The starting design is a nanobody (VHH) set against a mostly helical patch of its target, an acyl carrier protein from Streptomycetaceae. Binding here is forecast by computer, so every structure and outcome is calculated rather than measured.

Target: MTDTDHEALIRLVCQVVRLMAPQQPRAVRPADRLVGDLGFHSLALVEMSFTLEGLFSLDEMAMEDARRIVRVQDIADLVREAIEEGAGQMPSDDDLSDLAERYGTVWEPVS

Starting nanobody: QVQLQESGGGLVQAGGSLRLSCAAAGRTSGIIAMGWFRQAPGKEREFVGTMVLANDSTYYADSVKGRFIISRDNAKNTVYLQMNSLKPEDTAVYYCAALDRDRRTFFPFYYWGQGTQVTVSS

Folding the sequences together gives this model.
Amino acid sequence: MTDTDHEALIRLVCQVVRLMAPQQPRAVRPADRLVGDLGFHSLALVEMSFTLEGLFSLDEMAMEDARRIVRVQDIADLVREAIEEGAGQMPSDDDLSDLAERYGTVWEPVS
Amino acid sequence: QVQLQESGGGLVQAGGSLRLSCAAAGRTSGIIAMGWFRQAPGKEREFVGTMVLANDSTYYADSVKGRFIISRDNAKNTVYLQMNSLKPEDTAVYYCAALDRDRRTFFPFYYWGQGTQVTVSS
């Protein structure tokens, strides 16, 4: 994965996590902790894991490392590895629009 | 199409116990987790605890850990919240939530009960 593709994935993951974060943050950064900084409780973490699975088409083997997820960057690393191994794929624009609509907003693509 | 009904709320003295129930009806086979939340007057809704239905794992907010226990009755599609050592600050409307996985849309949905009042007098 190129540096540009990796940077785009990080930005995408930050936007997705922002939509799901219980504290409705203005911005999400790769270094933010899901629980300590963004307020994810266990039910929101379950919701997020299934949302990410569907959004990135992650298989069960790609999700085995989810126990190591503490920060937003850890999600980006997991998704990147899954895509590189063929165990996941980038979402379509329609998938992202559907996700945003579920949270009452419109997806704003980042070029 | 999941309906949730909480019951078991009421008035209890500080230090007492109360057991809440959340009965799920409708298309319940897609429910992957159930949770409890509470909301005191003038405050935001607060997470209380979760049960993951695949393996009965439970997780709790720090404020209730060690005092509240989530369990379920497999035969009745019912999840319970046993509340022990109750404090006046536990006074709130308690809501049950179910996280349902809708395979057609790839994203899970929340369903909410209407709530049951718990009042803990000092």
């Amino acid at each position: 994965m190129t540096d540009t593709d990796h940077e785009a994935l990080i930005r995408l993951v930050c936007q997705v996590v922002r939509l799901m974060a219980p504290q409705q943050p203005r911005a999400v950064r790769p270094a933010d902790r899901l629980v300590g900084d963004l307020g994810f409780h266990s039910l929101a973490l379950v919701e997020m894991s299934f949302t990410l699975e569907g959004l990135f088409s992650l298989d069960e083997m790609a999700m085995e490392d989810a126990r190591r997820i503490v920060r937003v960057q850890d999600i980006a690393d997991l998704v990147r590895e899954a895509i590189e191994e063929g165990a996941g794929q980038m979402p379509s624009d329609d998938d992202l629009s559907d996700l945003a609509e579920r949270y009452g907003t419109v997806w704003e693509p980042v070029s | 199409q999941v309906q949730l009904q909480e019951s078991g709320g009421g008035l209890v003295q500080a230090g007492g116990s109360l057991r809440l129930s959340c009965a799920a009806a409708g298309r319940t086979s897609g429910i992957i987790a159930m949770g409890w939340f509470r909301q005191a007057p003038g405050k935001e809704r607060e997470f209380v605890g979760t049960m993951v239905l695949a393996n009965d794992s439970t997780y709790y907010a720090d404020s209730v850990k060690g005092r509240f226990i989530i369990s379920r009755d497999n035969a009745k599609n019912t999840v319970y919240l046993q509340m022990n050592s109750l404090k006046p600050e536990d006074t709130a409307v308690y809501y049950c939530a179910a996280l349902d996985r809708d395979r057609r849309t790839f994203f899970p949905f929340y369903y909410w009960g209407q709530g049951t009042q718990v009042t803990v007098s000092s």

Residues are numbered sequentially along each chain, with no antibody scheme. The binder's framework and CDR2 meet target H41, S42 and L43. CDR1 touches target V46 and F50, while CDR3 spreads from target L43 to L55 and across to R102. Each step edits the running best, initially this design, and is compared with it.

What does L99Y do in the binder's CDR3?

Result: It is predicted to be very damaging. Binder L99 nestles against target L43, V46 and E47, whereas the tyrosine variant finds no reliable placement. The larger ring probably does not fit.

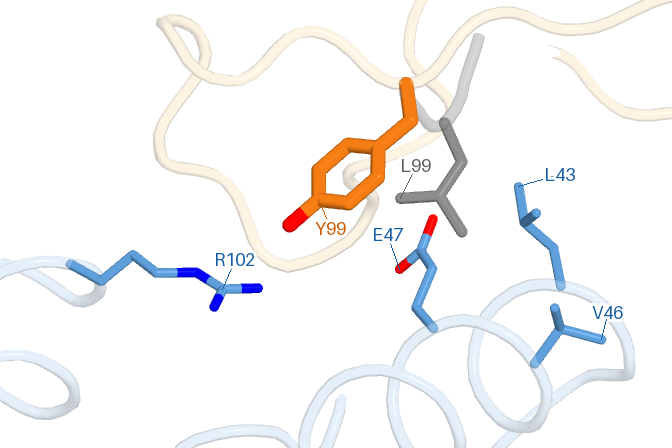
L99Y beside target L43, V46, E47 and R102, with the old side chain gray, the new orange and the target blue. Throughout, dashed lines are the polar contacts of just the one model drawn; the discussion ignores those that don't recur across predictions.

How do R101K and P108M fare together in CDR3?

Result: The pair is expected to reduce affinity sharply. Binder R101 lies on target F50 and forms a salt bridge with E53, and binder P108 covers target E47, F50 and T51. The variant's position is uncertain, and neither edit can be singled out.

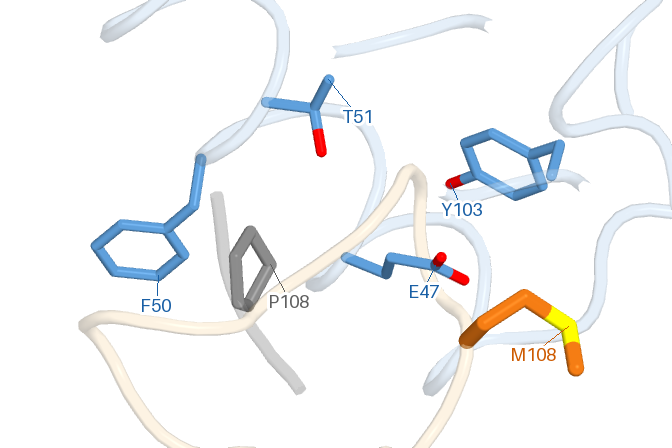
P108M, overlaid on the earlier pose, near target E47, F50 and T51.

What follows from I32K in CDR1 with V52A in CDR2?

Result: Heavy damage is predicted. Binder I32 rests on target V46 and F50, and binder V52 grazes V46. No dependable pose emerges, perhaps because a charge suits this greasy patch poorly.

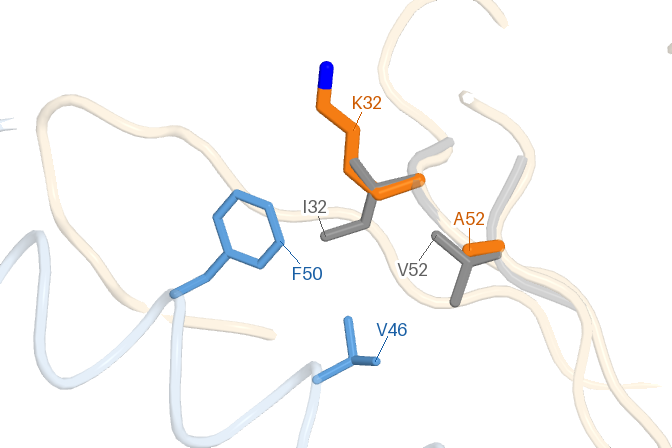
I32K and V52A, overlaid on the earlier pose, near target V46 and F50.

And M34V in CDR1 with R101K?

Result: Expected affinity falls steeply. Binder M34 has no lasting target contact, while R101 meets target F50 and E53. The variant does not dock convincingly, leaving the cause open.

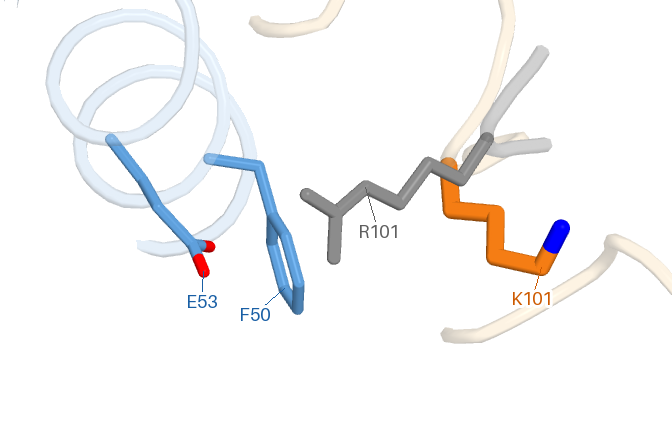
R101K, overlaid on the earlier pose, near target F50 and E53.

What about G35L in CDR1 with Y59K in CDR2?

Result: These edits are predicted to be severely damaging. Binder G35 skims target L43, and binder Y59 leans on target S42. Crowding or the lost ring could explain why no clear pose remains.

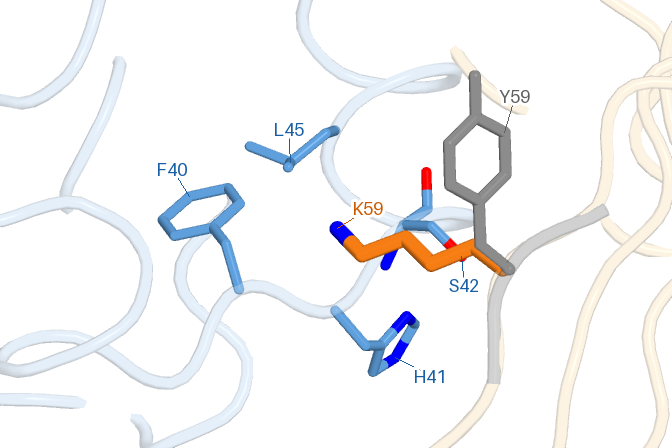
Y59K, overlaid on the earlier pose, near target H41 and S42.

How does the binder take Y59A, R101K and Y110R?

Result: A large reduction in affinity is expected. The edits alter the binder's partners for target S42, F50 and E53, and remove Y110, which lies on target L43 and hydrogen-bonds to E47. Arginine could in principle pair with E47, but the variant cannot be placed reliably.

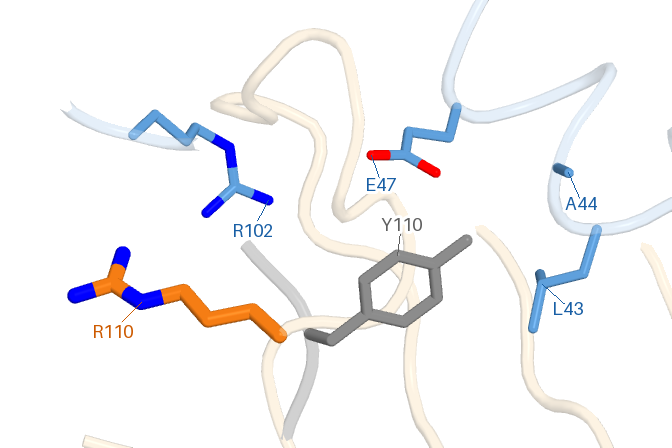
Y110R, overlaid on the earlier pose, near target L43, E47 and R102.

What happens with I32V, M34V and P108M?

Result: The trio is predicted to be highly damaging. Binder I32 and P108 both touch target F50, while M34 makes no steady contact. With no trustworthy pose, blame cannot be divided.

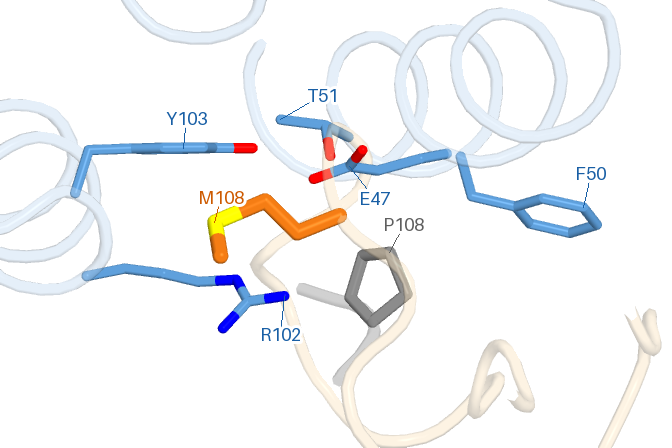
P108M, overlaid on the earlier pose, near target E47, F50 and T51.

What does R103P do in CDR3?

Result: It is expected to enhance affinity, and it enters the running best. Neither side chain holds a contact with the target, but binder F106 now reaches target L99. Proline restricts the backbone, so it may favor a useful loop shape.

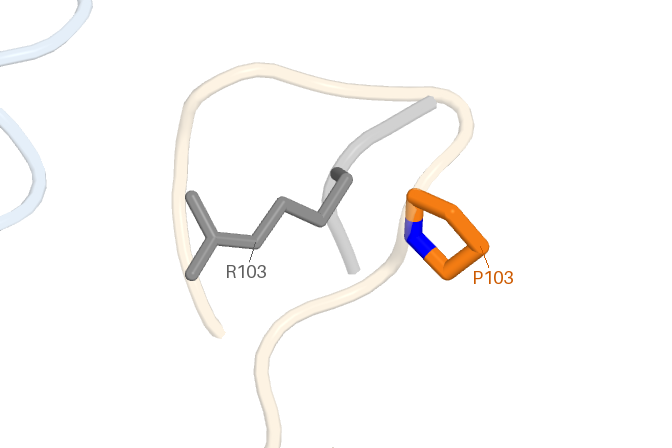
R103P, with no target residue near enough to draw.

How do L53F in CDR2 and F107L and P108M in CDR3 combine?

Result: They are predicted to be advantageous, and all are carried forward. Binder position 53 stays clear of the target. Binder L107 keeps target L99 and R102 but gives up T51 and D98. Binder M108 preserves proline's packing on target E47 and F50 and its backbone hydrogen bond to R102. Binder F109 regains a contact with R102 that had lapsed. No single edit can take the credit.

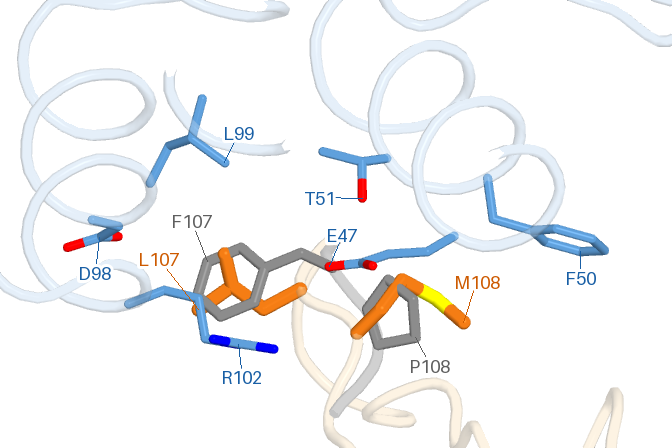
P108M and F107L among target E47, F50, L99 and R102.

What comes of F109W with Y110H in CDR3?

Result: Affinity is expected to drop greatly. Binder F109 lies on target R102, and Y110 on target L43 and E47. The new rings yield no credible pose, suggesting that aromatic character alone is not enough.

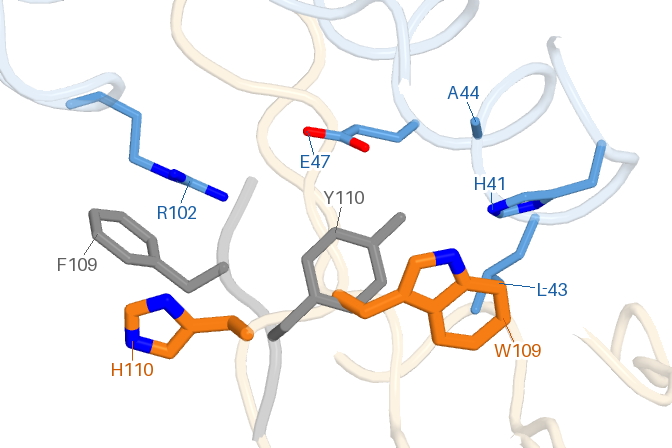
Y110H and F109W, overlaid on the earlier pose, near target L43, E47 and R102.

And L107P in CDR3?

Result: The prediction is severe damage. Binder L107 touches target L99 and R102, but proline keeps only R102. It may be too short to reach the target's leucine, or may bend the loop.

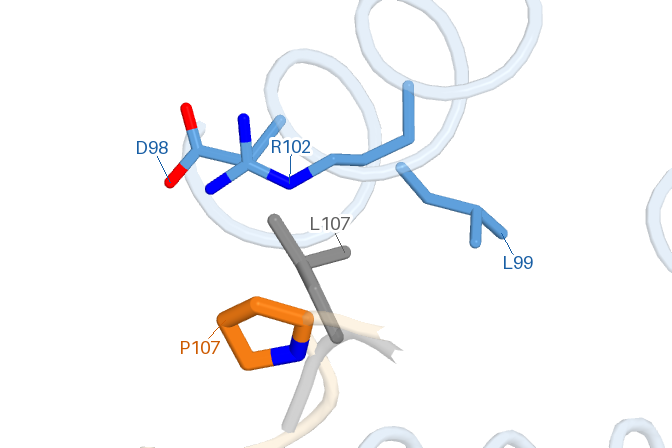
L107P beside target D98, L99 and R102.

What does F106N do in the same loop?

Result: It is expected to reduce affinity drastically. Binder F106 by now spans target T51, G54, L55, D95 and L99, while asparagine merely brushes R102. A small polar group seems unable to replace the broad ring.

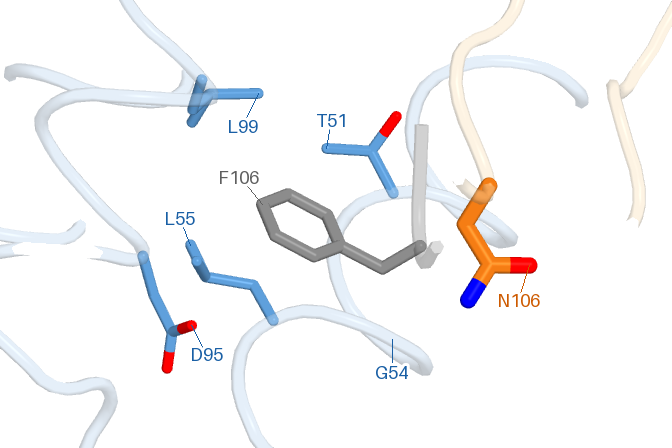
F106N beside target T51, G54, L55, D95 and L99.

How do I32V and R101K fare as a pair?

Result: They are predicted to be advantageous and join the running best. Both binder positions touch target F50 before and after, so the contacts do not explain the gain. R101 has already lost its salt bridge to target E53, which may make lysine easier to accept. Both edits appeared earlier in unfavorable combinations, so context evidently matters.

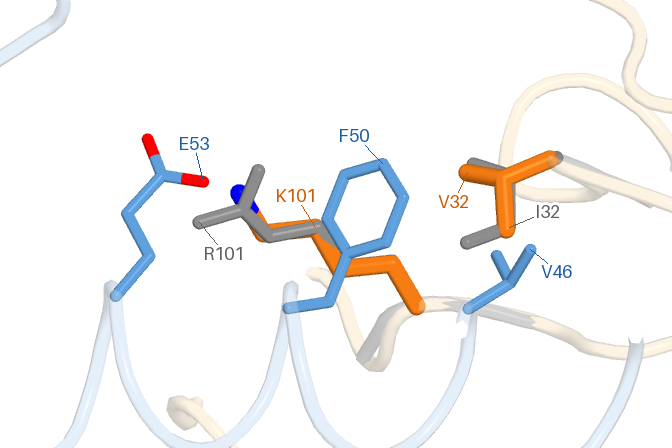
I32V and R101K near target V46, F50 and E53.

What follows from G35T, L99I and F109L?

Result: A major loss of affinity is expected. Binder T35 presses on target L43 and binder V52 gains V46, but binder I99 only grazes L43, losing V46 and E47. Binder L109 lets go of target R102. Binder F37 also loses target H41, and T50 its hydrogen bonds to target S42 and L43, suggesting that the interface shifts.

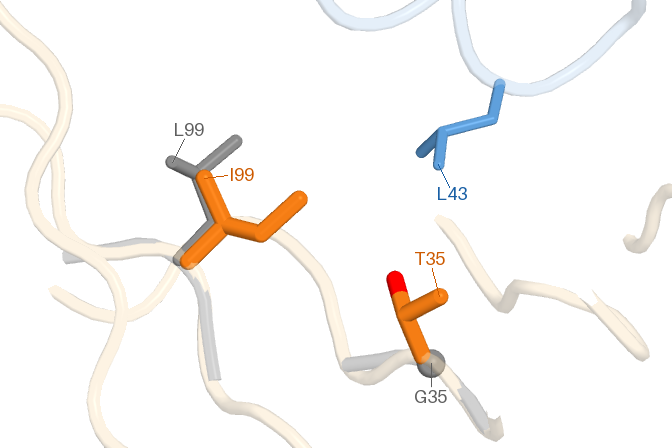
L99I and G35T near target L43, with the old binder overlaid on the new pose.

What about V32S with L107T?

Result: The pair is predicted to be very damaging. Binder V32 rests on target F50, and L107 on target L99 and R102. Both become small and polar, which may be why no reliable pose forms.

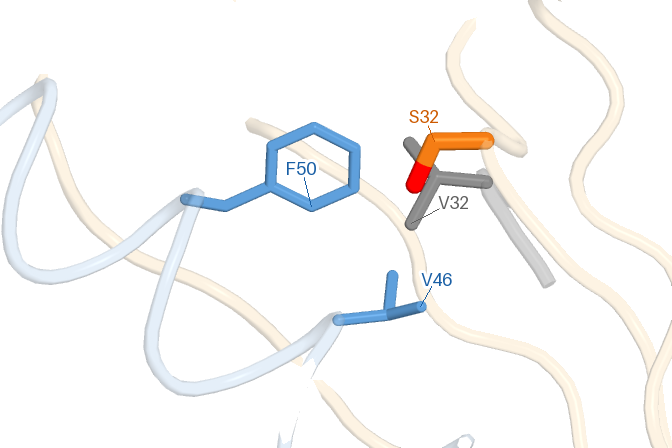
V32S beside target V46 and F50.

How do M108P and F109E play out?

Result: They are expected to reduce affinity. Binder P108 keeps methionine's contacts and adds target T51, but E109 hardly meets target R102 despite its opposite charge. Binder F106 also slips off target T51 and L99. Lost ring packing may outweigh any attraction, though the edits are not separated.

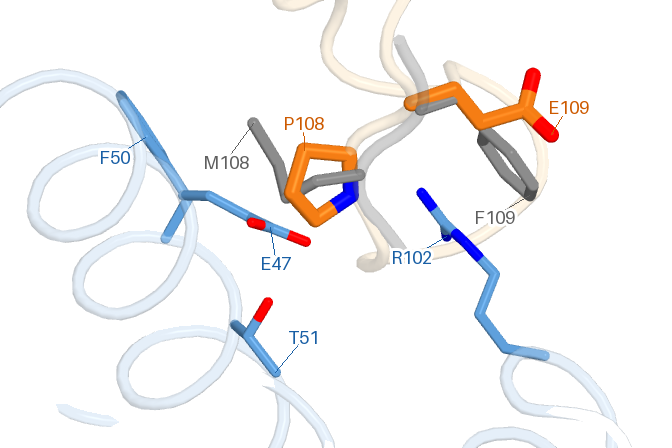
M108P and F109E near target E47, F50, T51 and R102.

And F106L?

Result: Great damage is predicted. Phenylalanine's contacts with target T51, G54, L55, D95 and L99 vanish, and leucine makes no steady ones. Taken with F106N, this suggests that ring size and shape matter beyond hydrophobicity.

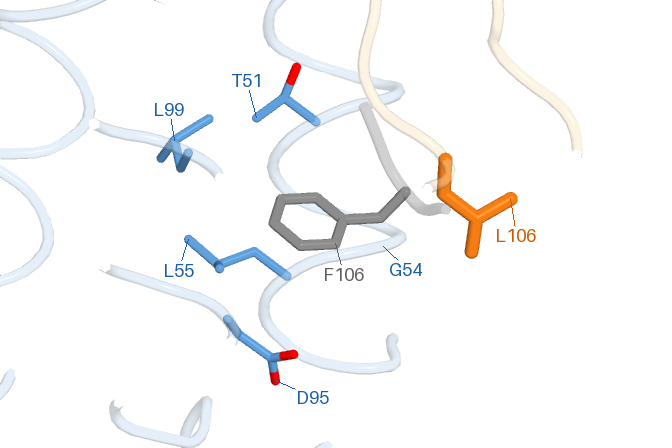
F106L beside target T51, G54, L55, D95 and L99.

What happens with T50L and V52N in CDR2 plus F109L?

Result: Expected affinity is much reduced. Binder L50 touches target S42 and L43 but lacks threonine's hydroxyl and loses its hydrogen bonds. Binder N52 skims target V46 as valine did, and L109 leaves R102. Binder F47 gains target S42, while K101 loses F50. Several of these losses could contribute.

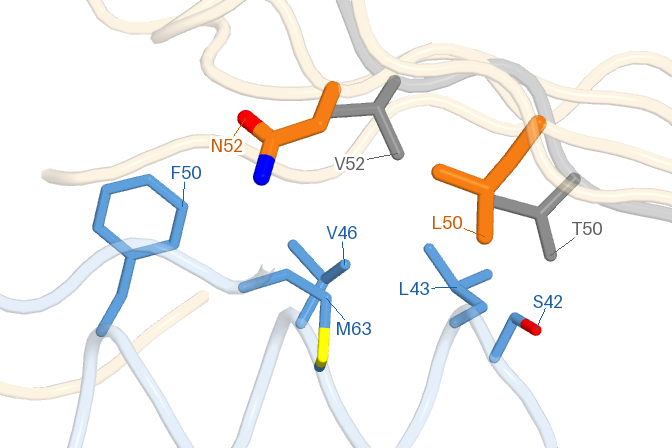
T50L and V52N near target S42, L43 and V46.

The overall best carries I32V, L53F, R101K, R103P, F107L and P108M. It is predicted to bind far better than the start, with a confidently modelled interface.

Final nanobody: QVQLQESGGGLVQAGGSLRLSCAAAGRTSGIVAMGWFRQAPGKEREFVGTMVFANDSTYYADSVKGRFIISRDNAKNTVYLQMNSLKPEDTAVYYCAALDKDPRTFLMFYYWGQGTQVTVSS

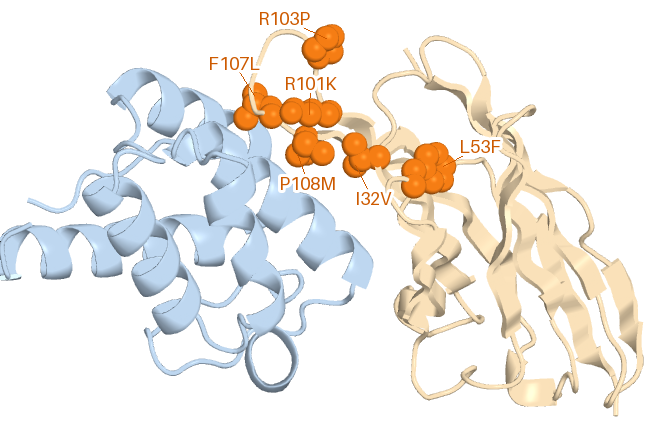
The final complex, with the target pale blue, the binder pale orange and side chains changed from the start as orange spheres.

Against this target, the predictions favor close, largely hydrophobic packing. Single edits give the clearest evidence: binder F106 across target T51, G54, L55, D95 and L99, binder L107 reaching target L99 and R102, binder L99 against target L43, V46 and E47, and proline at binder 103, away from the interface.

Combined edits more tentatively support binder V32, K101 and M108 around target F50, and binder F109 on target R102. They also favor keeping the hydrogen bonds from binder T50 to target S42 and the L43 backbone, and from binder Y110 to target E47. Binder F37, F47 and Y59 complete the interface around target H41 to L43.

The predictions discourage a smaller side chain at binder 106, proline at 107 and tyrosine at 99. With less certainty, they warn against polar residues at binder 32, added bulk at 35, and trading the rings at 109 and 110 for charges merely because the target offers the opposite sign.